User: What is the target, and where does the binder sit?

Expert: The target is the chemotaxis protein CheX from Cereibacter changlensis, or possibly one domain of it. The site spans a strand (N5 to S8), its flanking loops (including A4, P10 and L11) and a helical face (I20, V21, E23, A24, L28), with R34 and D36 on another strand.

User: Those are positions in the target.
Target sequence: MTGANILSLPLRLDHEGTRIVQEALRGLRGKALRVDAGKTTFLGALGLQVLLAAAEQWRSEGQGFAVTPCSPAFADDLLRLGAELSDLNEDQP
Starting nanobody: QVQLQESGGGLVQAGGSLRLSCAASGSISSAKYAGWYRQAPGKQREFVAISPGDITAYAGSVKGRFTISRDNAKNTVYLQMNSLEPEDTAVYYCNVRKGDDKYWGQGTQVTVSA

This is the structural model for those sequences.
Amino acid sequence: MTGANILSLPLRLDHEGTRIVQEALRGLRGKALRVDAGKTTFLGALGLQVLLAAAEQWRSEGQGFAVTPCSPAFADDLLRLGAELSDLNEDQP
Amino acid sequence: QVQLQESGGGLVQAGGSLRLSCAASGSISSAKYAGWYRQAPGKQREFVAISPGDITAYAGSVKGRFTISRDNAKNTVYLQMNSLEPEDTAVYYCNVRKGDDKYWGQGTQVTVSA
């Protein structure tokens, strides 16, 4: 995604980490966004809900949205929560 | 009620560095956000960097070259700008969010010559 903004997720997307990310996302609207989950060691259910909503919002505005890279812990937590990376990433198989 | 004043702008050659400062009139230790935006002539203001809590976000064009930080003891937000390019030429504005209120500085000019 050329010209995208880049948001580095916190180590833990628990309740507090999710609040911080939600506020950051408000400030990042209007341009394609790459979400770097490479250092994240925990993804909670609320964090996933915020990321899913953001993916839909960016897509509805015609902007690219991708979560990449992903740590192994982030990927494991996605599966635990019943989601797939393709739920977050437009055009990712 | 926070007033912000940017400083540290100026003229620099491509490849050079500048550090911008944003002095706050009140405590920023309780602020949820600090950020930097820029506006080039004839263009809309664009996002540069924010530091909500202990995480950061950057525009892709500045990632790896610019670093946002703050010093709560001095009530100051910084933007360290390295490897500057002519395309970085703009007025740079700092911004702080405290509760539901957003506060903006007046801006500082950065000009990068080839």
How do the two meet?

Expert: All structures and outcomes here are computed and may not reflect real binding. Numbering is sequential along each chain, with no antibody scheme. The binder's T56 and Y58, in CDR2, and G60, in the framework, form backbone hydrogen bonds with target S8, I6 and A4. Binder I50, P52, I55 and A57 cover nearby nonpolar surface, and R97 forms a salt bridge with target E23. Each variant is compared with the template, the best design so far.

User: Binder I55 rests on target P10 and I20, A57 rests on L7 and L28, and Y58 pairs with I6. Does the I55V, A57I, Y58R variant enhance binding?

Expert: No, predicted binding falls sharply. No reliable pose emerges, so the loss cannot be traced to any one mutation.

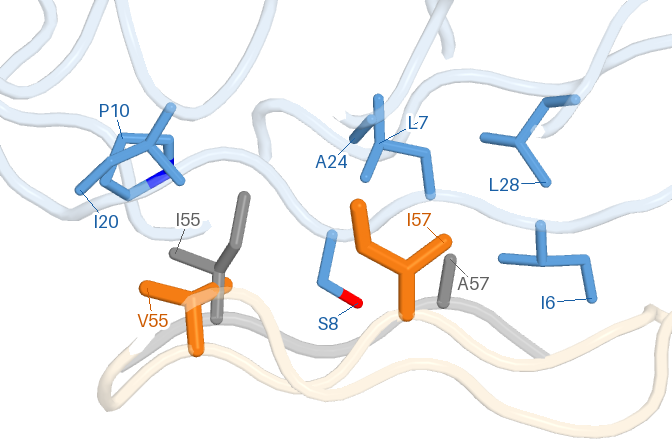
I55V and A57I overlaid on the template's pose near target L7, P10, I20 and L28, with old side chains gray, new ones orange and target residues blue. Each close-up shows one of several predicted models, with close polar atoms joined by dashes; the text goes by what most predictions agree on, which may be fewer bonds.

User: Binder G53 only grazes target I20. Can G53N be regarded as beneficial?

Expert: No, it is predicted to be highly detrimental, leaving the placement uncertain. The loop may need glycine's backbone freedom, or lack room for a side chain.

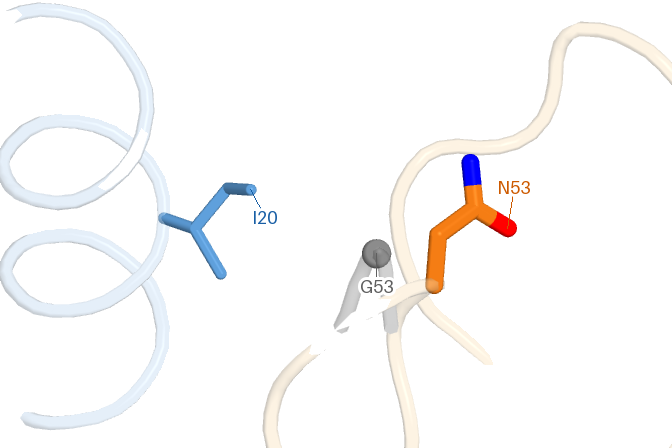
G53N overlaid on the template's pose beside target I20.

User: Binder Y33 leans on target E23, I55 on P10 and I20, and A59 brushes A4 and N5. Would Y33N, I55E and A59L together help or hurt?

Expert: Hurt badly, in the prediction, and no dependable complex forms. A charge against nonpolar P10 and I20 is a plausible cause, but the other mutations could contribute.

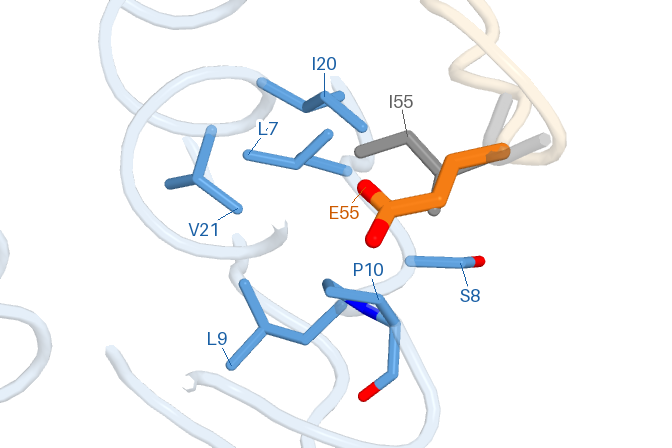
I55E overlaid on the template's pose near target L7, P10 and I20.

User: Besides Y33 on target E23, binder P52 contacts I20 and A24, while K102 has no lasting contact. Should Y33K, P52M, K102D be considered a gain-of-binding variant?

Expert: Yes, it gains predicted binding and becomes the template. M52 lies across target I20, E23 and A24, while K33 and D102 make no consistent contact. Binder I55 adds L7 and V21, I50 eases off A24, and R97 is no longer near the target's like-charged R26. Flexible methionine may cover the helix better, though its effect is not isolated.

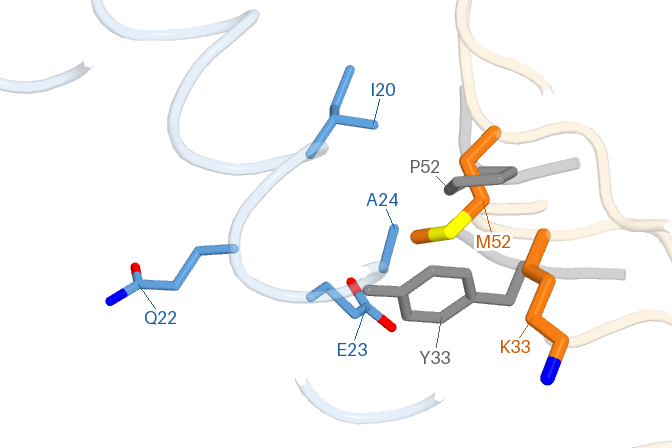
P52M and Y33K near target I20, E23 and A24.

User: Binder K32 has no regular partner, T56 pairs with target S8, and A57 meets L7 and L28. Which way does binding move with K32I, T56D and A57L?

Expert: Steeply downward, by prediction, with no trustworthy pose. Two mutations fall in the segment lining the target strand and might disturb its pairing.

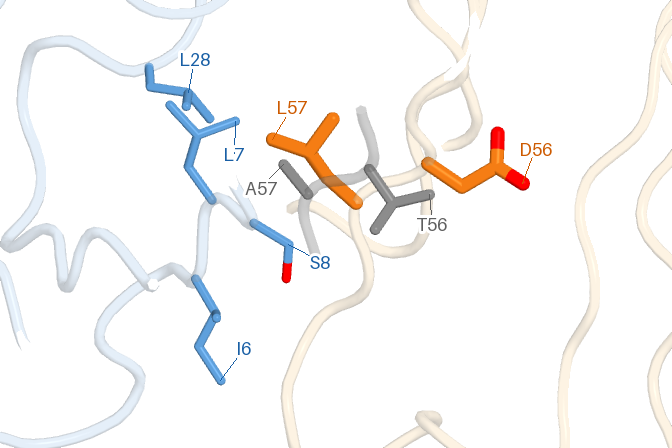
A57L and T56D near target L7, S8 and L28.

User: Binder I55 now touches target L7, P10, I20 and V21. Does I55V alone enhance binding?

Expert: Yes, it greatly enhances predicted binding, and the template takes it on. V55 keeps only P10 and I20. Valine is still nonpolar and branched but one carbon smaller, which may let the loop settle more comfortably between strand and helix. More contacts need not mean a better fit.

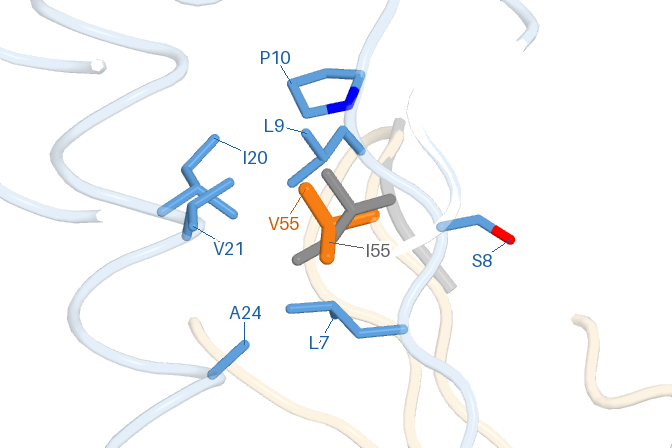
I55V among target L7, P10, I20 and V21.

User: Binder A57 sits against target L7 and L28. Can A57I by itself be regarded as beneficial?

Expert: No, it is computed to be strongly detrimental. I57 keeps L28 but loses L7. Binder G60 trades its hydrogen bond with target A4 for one with N5, and K63 approaches the like-charged R34. The added bulk seems to shift the binder unfavorably in this template.

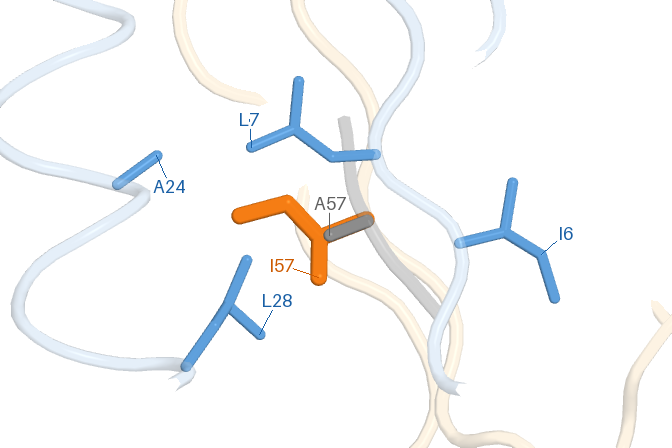
A57I near target L7, A24 and L28.

User: Binder D54 lies against target P10. Would D54N help or hurt?

Expert: It is expected to hurt. N54 only skims P10 and I20. The two side chains are similar in shape, so the carboxylate may help hold this turn in place.

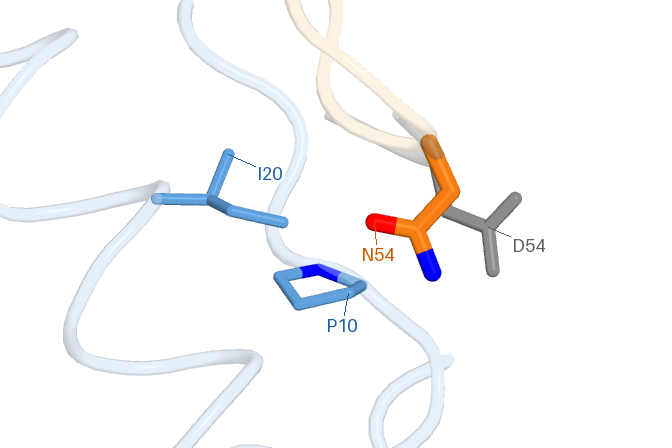
D54N beside target P10 and I20.

User: Binder I50 makes only light contact with target A24. Should I50A be considered a gain-of-binding variant?

Expert: No, it loses much predicted binding. A50 has no consistent contact with the target. So small a lost contact hardly explains the drop; isoleucine may instead support the shape of CDR2.

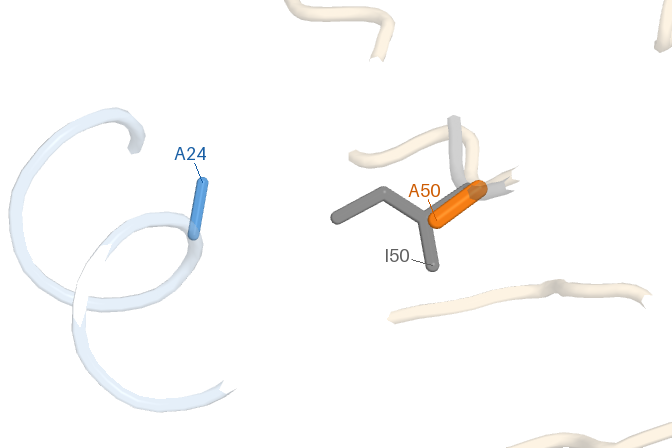
I50A near target A24.

User: Binder A57 still meets target L7 and L28, Y58 pairs with I6, and D101 has no stable contact. What is the direction of any change with A57I, Y58R and D101T?

Expert: Upward: modelled binding improves, making this the template. I57 contacts target A24 and L28. R58 keeps the backbone bond and also packs against I6, despite the like-charged R34 nearby, while T101 finds no steady partner. Binder D54 gains a hydrogen bond to the backbone of L11, and G60 switches from A4 to N5. Binder F47 leaves L28, and K63 leaves I6.

A57I alone was unfavorable, so its value apparently depends on its companions. The template also now carries all three mutations of the first variant, showing how much background matters.

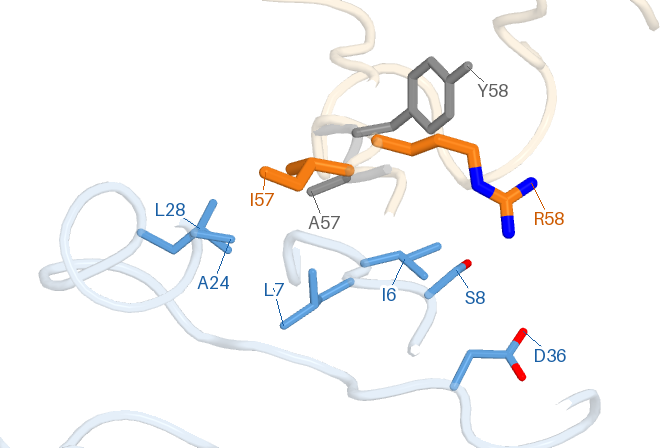
A57I and Y58R near target I6, A24, L28 and D36.

User: Binder V55 contacts target P10 and I20, T56 pairs with S8, and A59 grazes A4 and N5. Does the V55I, T56I, A59L variant enhance binding?

Expert: No, predicted binding drops heavily and the pose becomes uncertain. Restoring isoleucine at 55 undoes an earlier gain, though crowding at 56 or 59 could also matter.

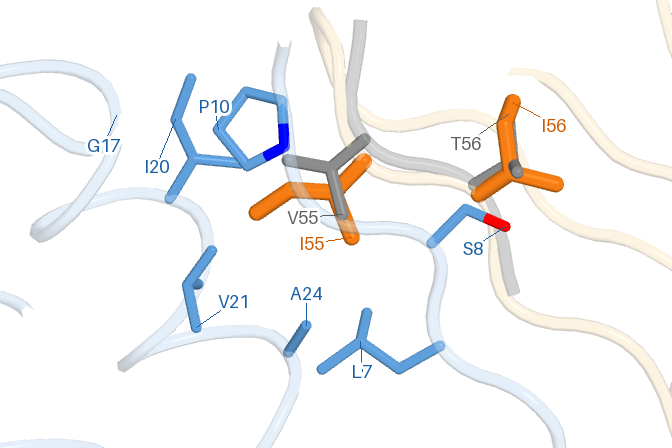
V55I and T56I overlaid on the template's pose near target S8, P10 and I20.

User: With binder V55 against target P10 and I20, can V55T be regarded as beneficial?

Expert: No, it is severely detrimental in the prediction, with no convincing complex. Threonine is nearly valine's shape but swaps a methyl for a hydroxyl, which suggests that this spot needs nonpolar chemistry as well as a small size.

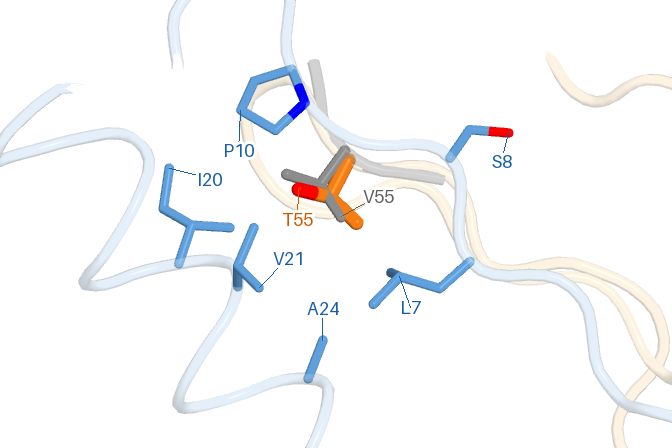
V55T overlaid on the template's pose near target P10, I20 and V21.

User: Binder D54 now touches target P10 and hydrogen-bonds to the L11 backbone. Would D54N help or hurt in this template?

Expert: Hurt, and by a large predicted margin. N54 stays on P10 but loses the bond to L11. A carboxylate generally accepts hydrogen bonds more strongly than an amide, which may explain why the penalty is greater now that the template has this bond.

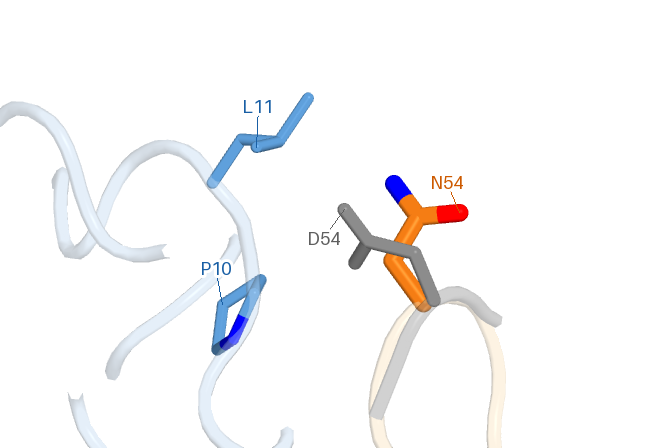
D54N beside target P10 and L11.

User: Binder D54 engages target P10 and L11, T56 pairs with S8, and A59 brushes A4 and N5. Should D54G, T56Y, A59V be considered a gain-of-binding variant?

Expert: No, the computed loss is large, and no clear pose remains. Removing the aspartate is a likely contributor, given both D54N results, but the variant also adds bulk beside the strand.

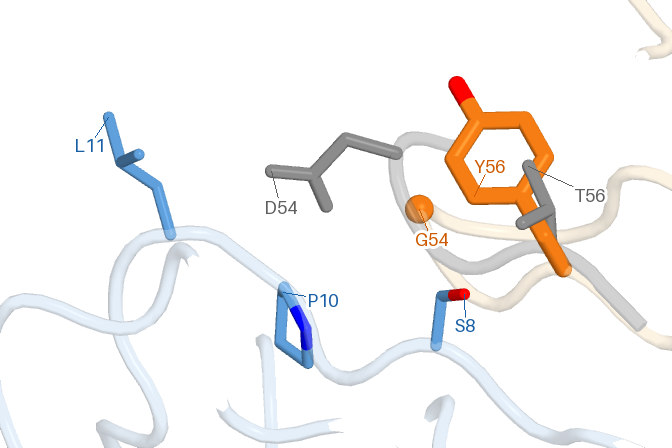
D54G and T56Y overlaid on the template's pose near target S8, P10 and L11.

User: Binder T56 pairs with target S8, R58 bonds and packs with I6, and A59 skims A4 and N5. Which way does binding go with T56S, R58Y and A59N?

Expert: There is no real predicted change, so the template stays. S56 and Y58 keep the backbone bonds, Y58 still packs against I6 without a charge near R34, and N59 just reaches N5. Backbone pairing probably explains the tolerance, and arginine at 58 appears not to be essential.

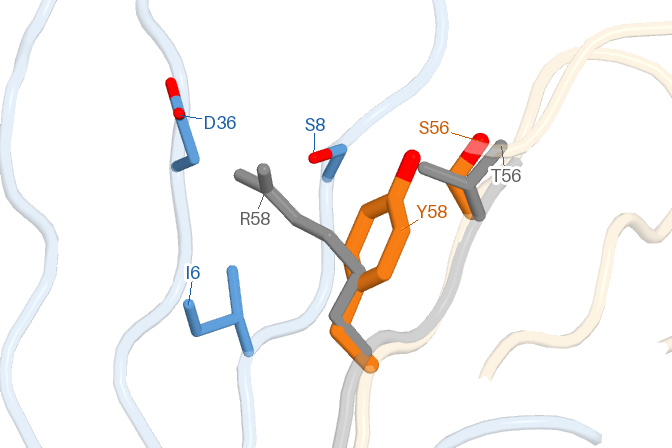
R58Y and T56S near target I6, S8 and D36.

User: Binder I57 contacts target A24 and L28, R58 holds I6, and A59 lightly meets A4 and N5. Does the I57E, R58L, A59T variant enhance binding?

Expert: No, it greatly reduces predicted binding and yields no credible pose. Glutamate against nonpolar A24 and L28 is the obvious suspect, though it is not tested alone.

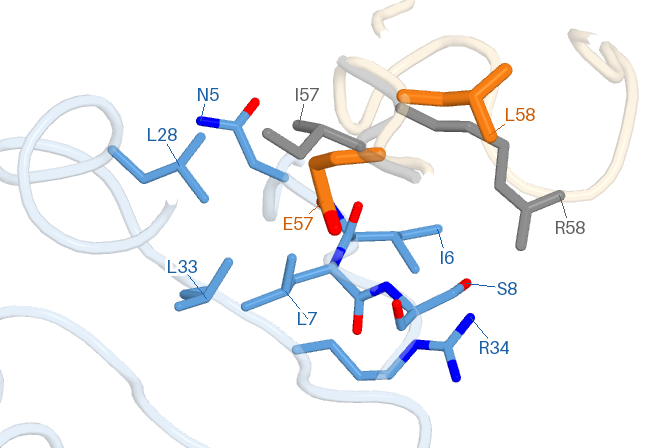
I57E and R58L overlaid on the template's pose near target I6, L7, L28 and R34.

User: Which design is best overall?

Expert: The one carrying Y33K, P52M, I55V, A57I, Y58R, D101T and K102D. It is predicted to bind far better than the start, with a confidently modelled interface.
Final sequence: QVQLQESGGGLVQAGGSLRLSCAASGSISSAKKAGWYRQAPGKQREFVAISMGDVTIRAGSVKGRFTISRDNAKNTVYLQMNSLEPEDTAVYYCNVRKGDTDYWGQGTQVTVSA

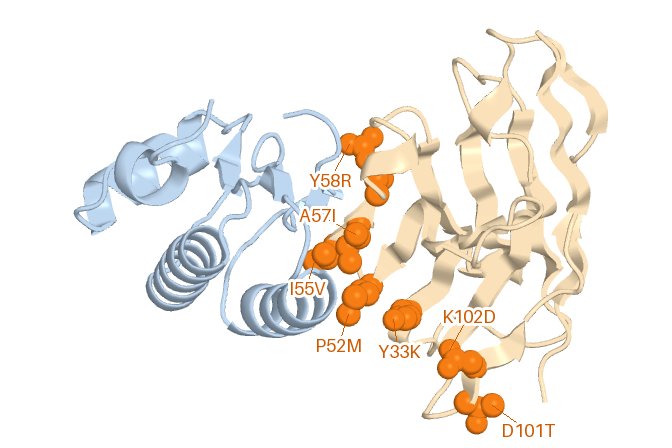
The final complex, with the target pale blue, the binder pale orange and side chains that differ from the start as orange spheres.

User: What does this target want from a binder?

Expert: The predictions favor a CDR2 that pairs with the target strand while covering the neighboring helix. Binder positions 56 and 58 bond to the backbone of target S8 and I6, with threonine or serine at 56 and arginine or tyrosine at 58. Framework G60 and F47 meet target N5.

The clearest side-chain preferences are valine at 55, small and nonpolar against target P10 and I20, and aspartate at 54, bonding to the L11 backbone. Methionine at 52 and isoleucine at 57 cover the helix around target A24, although both gains come with other mutations. Binder G53 and I50 are worth keeping despite their scant contact.

The predictions argue against a polar residue at 55, asparagine at 53 or 54, alanine at 50, and enlarging 57 on its own. Acidic residues at 55 to 57 and larger nonpolar ones at 56 or 59 also look risky, but that evidence comes only from combined mutations.